The target is a DUF7718 domain-containing protein from unclassified Deltaproteobacteria, and the sequence here may be a single domain of it. The site spans a set of β-strands and the neighbouring helical surface.

Target sequence: MGFTVQLEVWHDAKWNPIVRYDGSHGFPHKDVFRRNGESRKEPLKMSFKEALVFADKDIRDRWEIYLQRFLRGDWP

The binder is a 122-residue nanobody (VHH), starting from: EVQLQASGGGLVQAGGSLRLSCAASGSISSTYNMAWYRQSPGKERELVAKSWKPLAIHADSVKGRFTISNDAAKNTVDLQMNSLKPEDTAVYYCNADRSSLFGITPSEDGVWGQGTQVTVSS

In silico complex, binder last:
């Protein structure tokens, strides 16, 4: 069984995705989102179990940087 | 230290809605990451949603259907559950973690409320 979780920010009266970790489809990957709605997919070269551990650590270590970049309109 | 009391569970038909509420005994504003986890019989406890305003994490299985919100005036963290499905049947637990531990996995130092049963019938 896989997992999928999404880091979001409340901005402009809606929840906006910033980063999504998908361990449930085909291959593990990380999606990143800009404020303008653009997204891109970054493959994770690891097992689905390792992807959950990575996602947890990635969020814990980098959430503030991702938020600040997103609010500036940059890629996270 | 904060103490948590979860409420709002119950029996509901598929497609219905429930609102879970987690009342805290201390301030929960910027000091704590507040979360809801759930556990179905025979399965491991899983993250449903976590918030530390203005941020949130949602599990994909509930994205678009469940929304976590903080109410500083009421000192609660609520989980609005819409479009409920039988697979949402579980005991739901609220959790408070220190703000420096913002992540998917709950810390050993976190505080747990008692569970509230949600049962969604076909």
């Amino acid at each position: 069984m896989g997992f999928t979780v999404q880091l979001e920010v409340w901005h402009d009266a809606k929840w906006n995705p910033i980063v999504r970790y998908d361990g449930s489809h085909g291959f593990p990957h990380k999606d990143v989102f800009r404020r303008n709605g653009e997204s891109r997919k970054e493959p994770l070269k690891m097992s689905f179990k390792e992807a959950l551990v990575f996602a947890d650590k990635d969020i814990r270590d980098r959430w503030e940087i991702y938020l600040q970049r997103f609010l500036r309109g940059d890629w996270p | 230290e904060v103490q948590l009391q979860a409420s709002g569970g119950g029996l509901v038909q598929a497609g219905g809605s429930l609102r879970l509420s987690c009342a805290a005994s201390g301030s929960i504003s910027s000091t704590y990451n507040m979360a809801w986890y759930r556990q179905s019989p025979g399965k491991e406890r899983e993250l449903v949603a976590k918030s530390w305003k203005p941020l949130a994490i949602h599990a994909d299985s509930v994205k678009g259907r469940f929304t976590i919100s903080n109410d500083a005036a009421k000192n609660t963290v609520d989980l609005q559950m819409n479009s409920l499905k039988p697979e949402d049947t579980a005991v739901y637990y609220c959790n408070a973690d220190r703000s420096s531990l913002f992540g998917i996995t709950p810390s050993e130092d976190g505080v747990w409320g008692q569970g509230t049963q949600v049962t969604v019938s076909s």

Nothing here has been measured, and structures and binding outcomes alike are computed predictions. Residues are numbered sequentially along each chain, without an antibody numbering scheme.

At the start, binder Pro54, Ala56 and His58 in CDR2, together with framework Asp60, form backbone hydrogen bonds to target Trp10, Glu8, Gln6 and Thr4, respectively. CDR3 lies mainly against the target's helical surface. Each mutant is built on the baseline, the best design so far, and compared with it. Mutations carry forward only when the mutant becomes the new baseline.

Mutant P54A/H58Y has greatly diminished predicted binding. In the baseline, binder Pro54 rests on target Val9, and binder His58 hydrogen-bonds to target Glu8, in addition to their backbone pairing. The mutant cannot be placed reliably on the target. Losing the rigid proline or replacing the imidazole with a larger phenol could disturb that pairing, but the two effects cannot be separated.

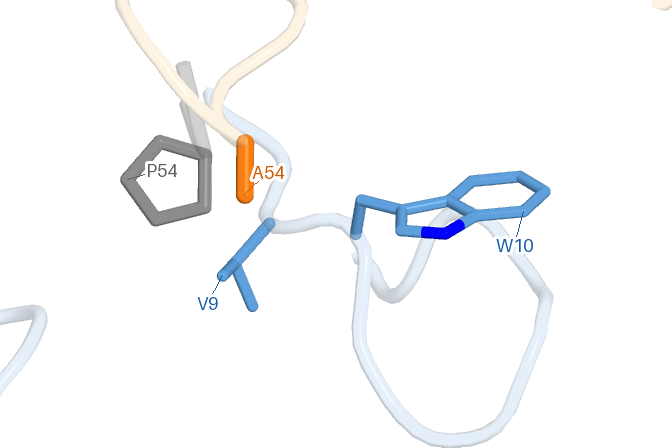
P54A laid onto the baseline pose, with the old side chain in gray, the new one in orange, and target Val9 and Trp10 in blue. Throughout, dashed lines are the polar contacts of just the one model drawn; the text counts only contacts that most of the models share.

Owing to I104F, the modelled complex weakens. Binder Ile104, in CDR3, sits among target Val5, Leu52, Ala55, Asp56 and Ile59. Phenylalanine touches the same residues and keeps the backbone hydrogen bond to target Asp56, so the contacts do not explain the loss. A flat ring may fit this largely nonpolar patch less well than a branched aliphatic chain.

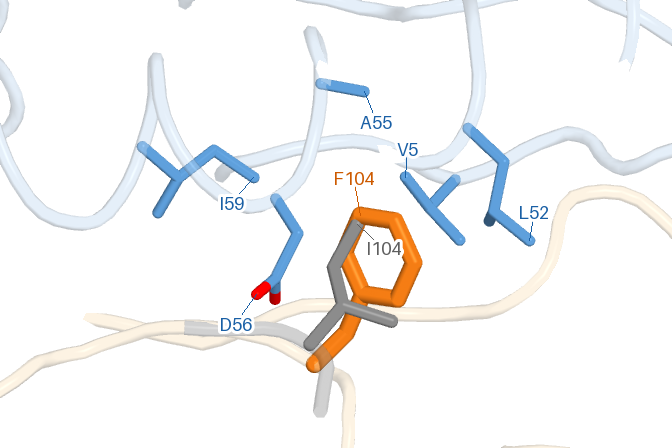
I104F among target Val5, Leu52, Ala55, Asp56 and Ile59.

From what the model says, T105G likely diminishes binding sharply. Binder Thr105, also in CDR3, lies against target Asp56 and hydrogen-bonds to it through both backbone and side chain. With glycine, no dependable bound structure emerges. Removing the side chain probably costs packing and leaves the loop more flexible.

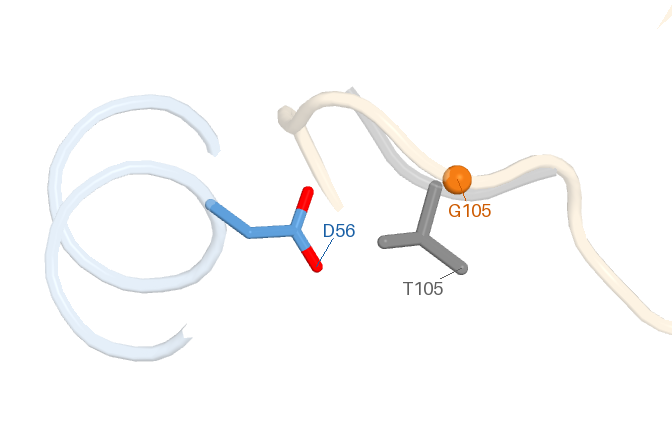
T105G laid onto the baseline pose beside target Asp56.

Mutant T105N shows much weaker computed binding. Asparagine keeps the packing and backbone bond with target Asp56 and adds a backbone bond to target Arg60. However, threonine's side-chain hydrogen bond is gone, and binder Ile104 loses touch with target Leu52. Similar size and polarity seem insufficient to replace threonine.

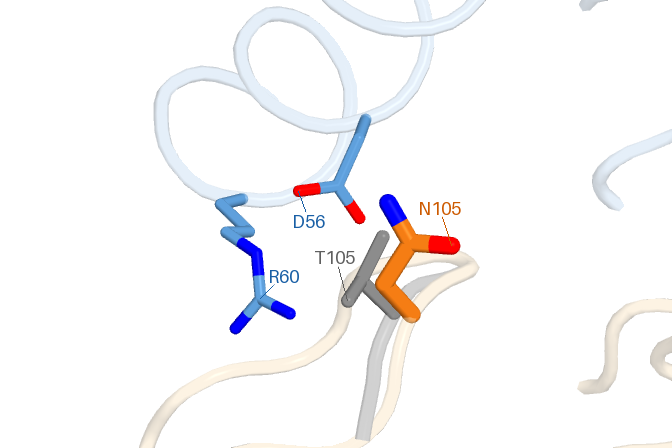
T105N with target Asp56 and Arg60.

With F102Y/T105V, the predicted complex strengthens, and this mutant becomes the baseline. In CDR3, Tyr102 keeps phenylalanine's contact with target Trp63 but gives up target Leu7 and Ile59. Valine, shaped like threonine but lacking its hydroxyl, stays against target Asp56 and makes backbone bonds to it and to target Arg60.

Elsewhere, binder Trp52 and Leu55 gain contact with target Leu7, and binder Pro54 reaches target Leu67, while binder Ile104 leaves target Ile59. Closer CDR2 packing may account for the gain, though neither mutation can be credited alone.

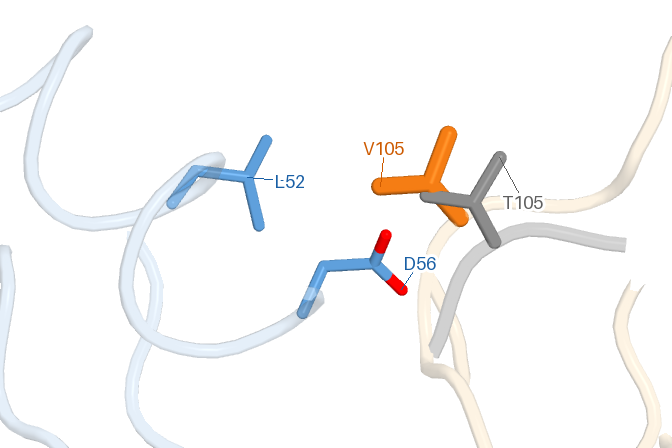
T105V with target Leu52 and Asp56.

The model suggests that V105A greatly diminishes binding. Alanine retains the backbone bond to target Asp56, but loses the packing there and the bond to target Arg60. Binder Ile104 trades target Leu52 for Ile59, binder Leu55 leaves target Leu7, and binder Ser100 loses a hydrogen bond to target Arg60. A lone methyl group appears too small to keep the loop seated.

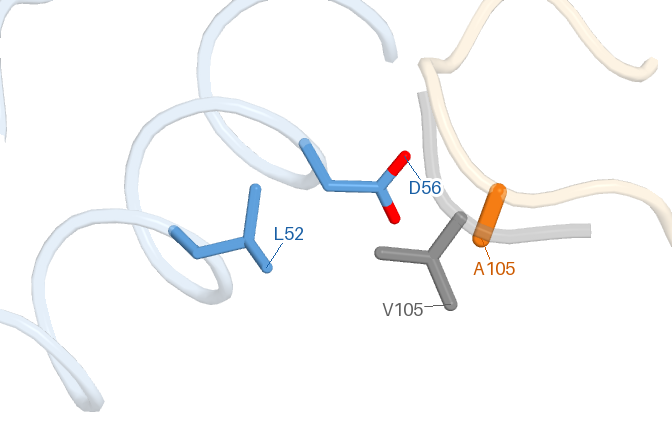
V105A with target Leu52 and Asp56.

Mutant A59H has enhanced predicted binding and becomes the baseline. This CDR2 position only grazes target Thr4 and Val5, whether it holds alanine or the larger, more polar histidine. The contacts offer no explanation for the improvement.

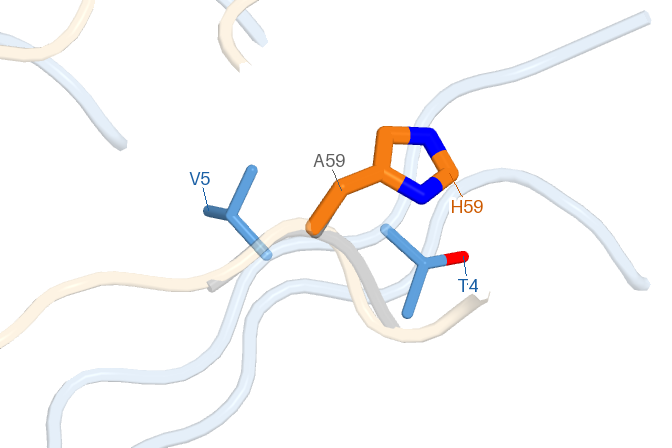
A59H near target Thr4 and Val5.

Owing to P54S, the computed complex weakens greatly. Serine preserves the backbone pairing with target Trp10 but loses proline's packing against target Val9 and Leu67. Binder framework Lys63 also loses its hydrogen bond to target Gln6 and moves away from the like-charged target Arg20. The proline ring probably supplies nonpolar surface and rigidity that serine cannot.

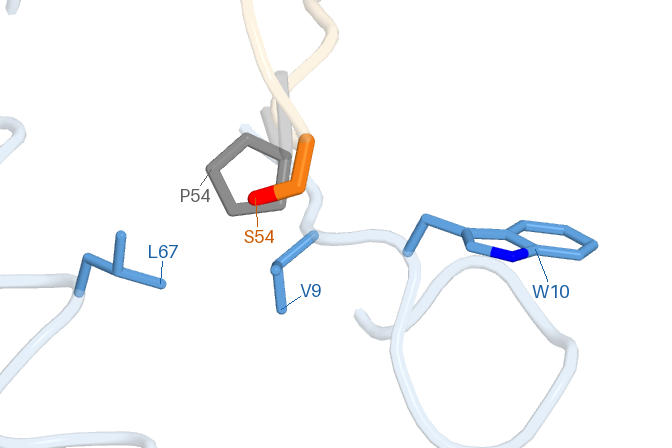
P54S with target Val9, Trp10 and Leu67.

According to the model, I104H likely causes a large drop in binding. Isoleucine contacts target Val5, Leu52, Ala55 and Asp56 in the baseline, whereas the histidine mutant has no trustworthy placement. Burying a polar imidazole against this mostly hydrophobic surface is plausibly costly.

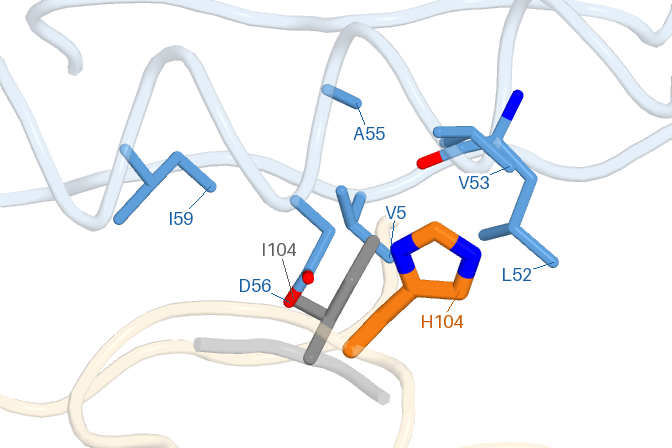
I104H laid onto the baseline pose among target Val5, Leu52, Val53, Ala55, Asp56 and Ile59.

For mutant V105L, predicted binding is diminished. In the current baseline, binder Val105 rests on target Leu52 and Asp56. Leucine keeps both contacts and adds a backbone bond to target Arg60, but binder Ile57 loses target Val5, and binder Lys63 loses its bond to target Gln6. The longer side chain may fit locally at the expense of contacts along the strand.

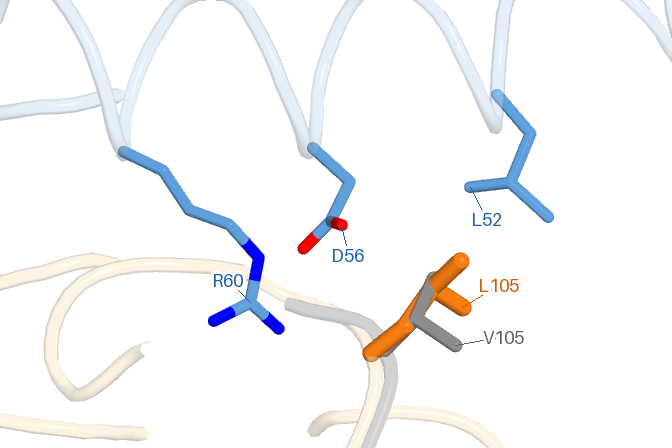
V105L with target Leu52, Asp56 and Arg60.

With H59N/I104N, the complex is expected to weaken severely. Binder His59 has little target contact to lose, while binder Ile104 covers the nonpolar patch around target Val5 and Leu52. The model finds no convincing arrangement for the mutant. A polar amide on that patch is the likelier cause, although position 59 has already mattered without obvious contacts and may contribute.

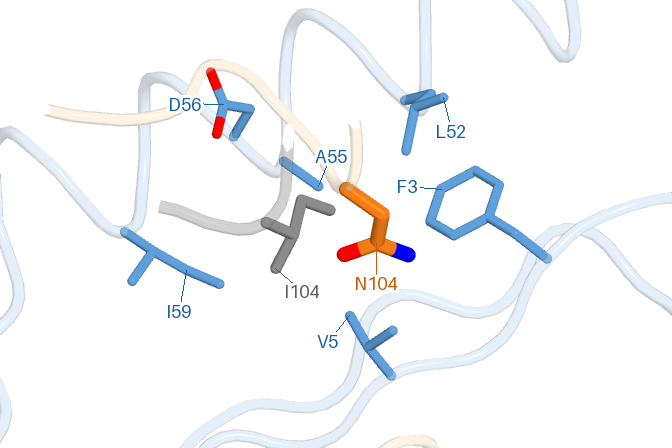
I104N laid onto the baseline pose among target Phe3, Val5, Leu52, Ala55, Asp56 and Ile59.

From what the model says, L55M likely enhances binding, and it joins the baseline. Leucine at this CDR2 position touches target Leu7, Val9 and Trp63. Methionine keeps these and also reaches target Leu67. Its longer, flexible, unbranched chain seems well suited to the hydrophobic surface where strand and helix meet.

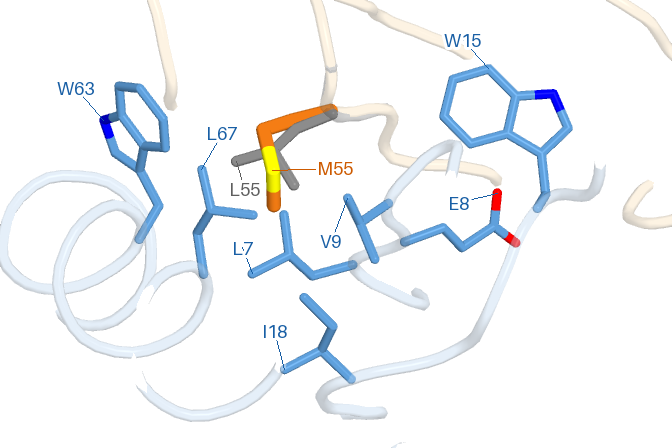
L55M with target Leu7, Glu8, Val9, Trp15, Ile18, Trp63 and Leu67.

Mutant S100L/Y102L has weaker modelled binding. In CDR3, Ser100 brushes target Arg60, while its replacement makes no consistent target contact. Binder Leu102 still meets target Trp63, and binder Ile104 regains target Ile59. Losing aromatic packing against the tryptophan could be responsible, as could an unpartnered hydrophobic residue at position 100.

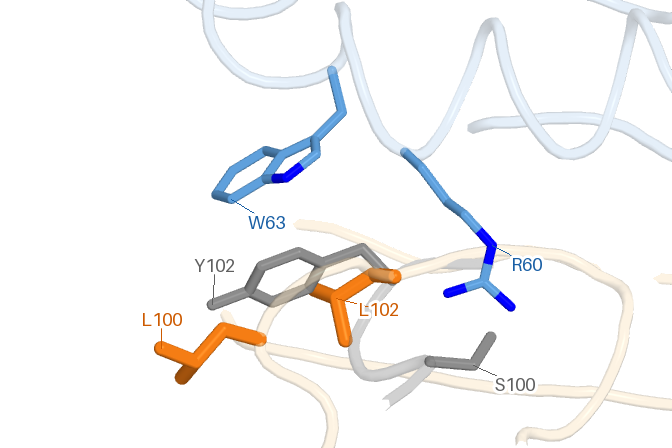
S100L/Y102L with target Arg60 and Trp63.

Owing to I57P, the predicted complex becomes far weaker. Binder Ile57 lies within the paired stretch of CDR2 and contacts target Val5 and Ile59. The proline mutant yields no reliable binding geometry. Proline lacks a backbone NH and restricts backbone angles, so it probably distorts the strand as well as removing isoleucine's packing.

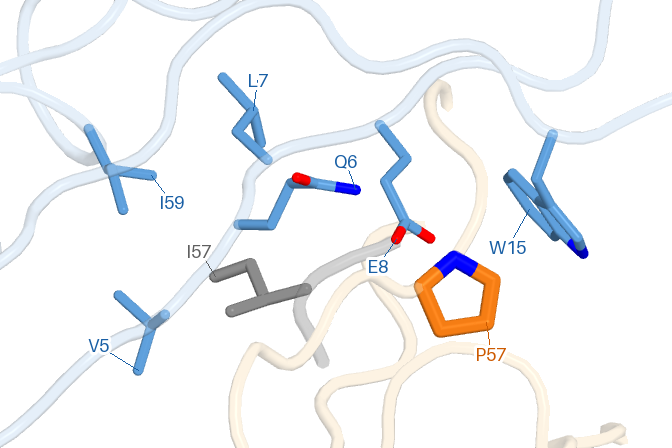
I57P laid onto the baseline pose with target Val5, Gln6, Leu7, Glu8, Trp15 and Ile59.

The model indicates that A56F/V105Q likely diminishes binding by a wide margin. Binder Ala56 pairs with the backbone of target Glu8 and tucks against target Trp15, while binder Val105 covers target Leu52 and Asp56. The mutant's position on the target is uncertain. Phenylalanine may crowd the strand, and glutamine may be too long and polar for its place in CDR3, but neither effect is isolated.

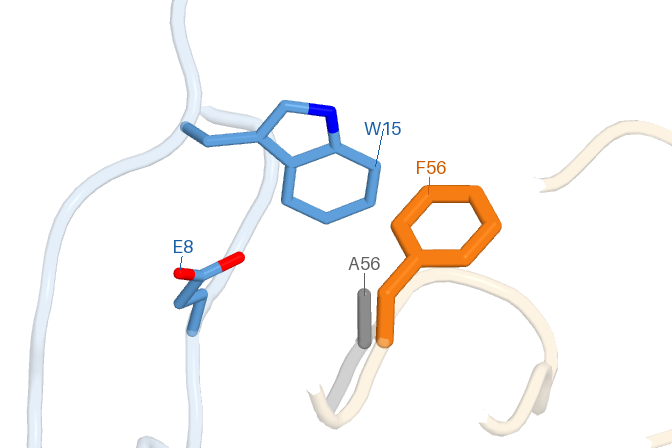
A56F laid onto the baseline pose beside target Glu8 and Trp15.

Mutant V105F shows diminished computed binding. The ring keeps valine's contacts and extends to target Val53. Binder His58 gains packing with target Glu8, as does binder Ile104 with target Ile59. Yet, as with leucine, binder Ile57 and Lys63 lose target Val5 and Gln6, respectively, again suggesting that bulk here unsettles the strand side of the interface.

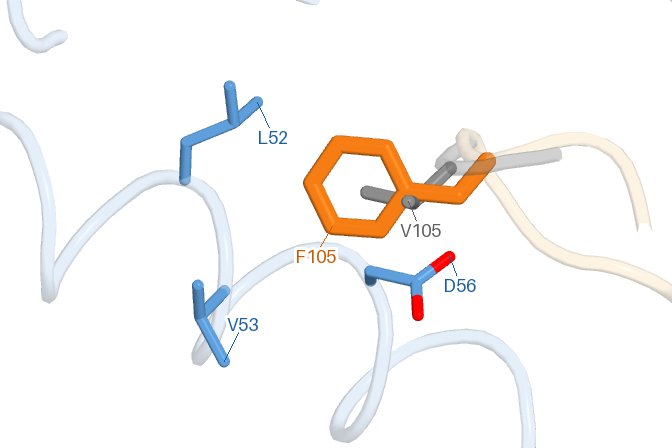
V105F with target Leu52, Val53 and Asp56.

With V105R, the modelled complex weakens sharply. Arginine keeps the packing and backbone bond with target Asp56 and adds a salt bridge to it, but no longer touches target Leu52. The charge pair apparently cannot make up for replacing a compact, branched side chain with a long, flexible one that is costly to desolvate.

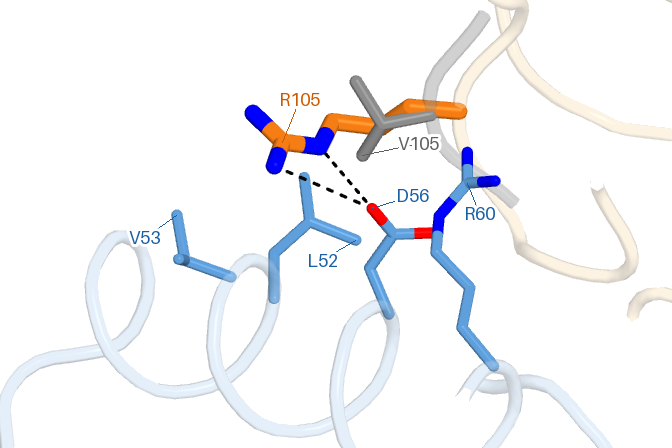
V105R with target Leu52, Val53, Asp56 and Arg60.

By the model's account, W52F/H59Q likely reduces binding greatly. In CDR2, Phe52 contacts target Leu7 and Trp63 as tryptophan does, and Gln59 remains at the fringe of target Thr4 and Val5. Binder Met55 gains target Glu8 and Ile18, and binder His58 settles against target Glu8. Meanwhile, binder Pro54 loses target Leu67, and binder Ile104 loses target Leu52. The smaller ring may redistribute packing unfavorably, but either mutation could be the cause.

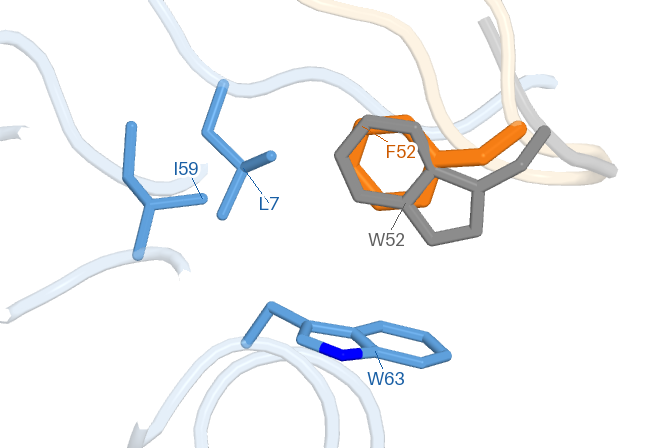
W52F with target Leu7, Ile59 and Trp63.

Mutant A56T has greatly diminished predicted binding. The binder shifts, and its residue 56 pairs with the backbone of target Gln6 instead of Glu8, leaving target Trp15. Binder Pro54 loses target Val9 and Trp10, and binder Trp52 loses target Leu7. New contacts link binder Asn33, Pro54 and Met55 to target Arg60, Trp63 and Ile59, respectively. Threonine seems too bulky for alanine's place, pushing the strands out of their original register.

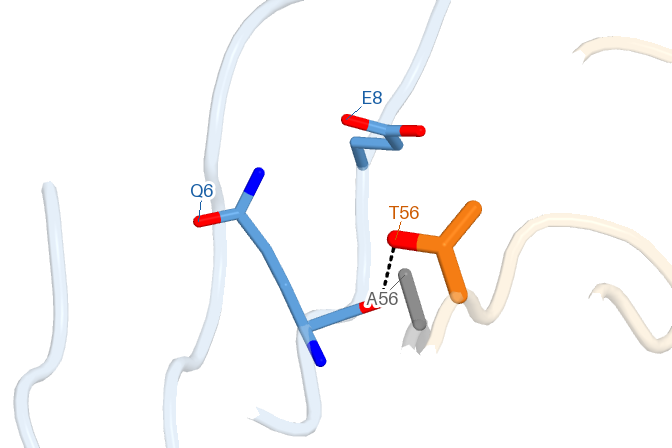
A56T with target Gln6 and Glu8, with the old binder laid onto the new pose.

The best design overall carries L55M/A59H/F102Y/T105V. It is predicted to bind far better than the starting nanobody, and its interface is modelled with confidence.

Final sequence: EVQLQASGGGLVQAGGSLRLSCAASGSISSTYNMAWYRQSPGKERELVAKSWKPMAIHHDSVKGRFTISNDAAKNTVDLQMNSLKPEDTAVYYCNADRSSLYGIVPSEDGVWGQGTQVTVSS

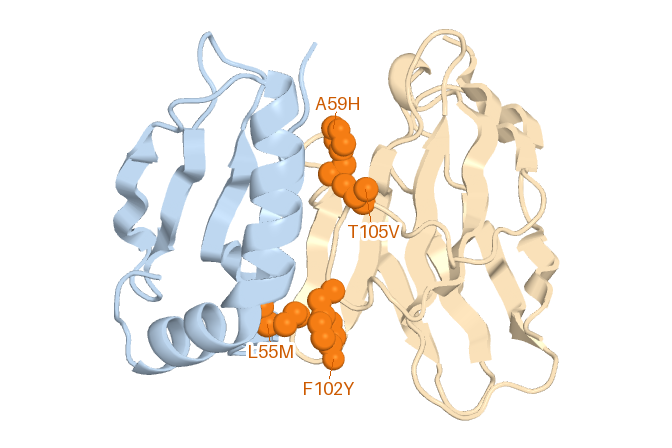
The whole final complex, with the target in pale blue, the binder in pale orange, and side chains that differ from the start as orange spheres.

Against this target, the predictions favor a binder whose positions 54, 56, 58 and 60 pair with the backbone of the target strand from Thr4 to Trp10. Within that binder stretch, they favor proline at 54, a small alanine at 56 facing target Trp15, and isoleucine at 57. Methionine at binder position 55 spans target Leu7, Val9, Trp63 and Leu67, and histidine is preferred to alanine at binder position 59 for reasons the contacts do not reveal. The best design also has His58 bonding to target Glu8, and aromatic Trp52 and Tyr102 against target Trp63, though none of these binder positions is varied alone.

In CDR3, the predictions favor isoleucine at 104 and a compact β-branched residue at 105, valine in the best design, with both backbones bonding to target Asp56. They disfavor aromatic or polar replacements at binder position 104, and anything tiny, bulkier or strongly polar at 105. In CDR2, they argue against serine at 54, added bulk at 56 and proline at 57. An extra local contact, even a salt bridge, is not enough to expect tighter binding when existing packing is lost in exchange.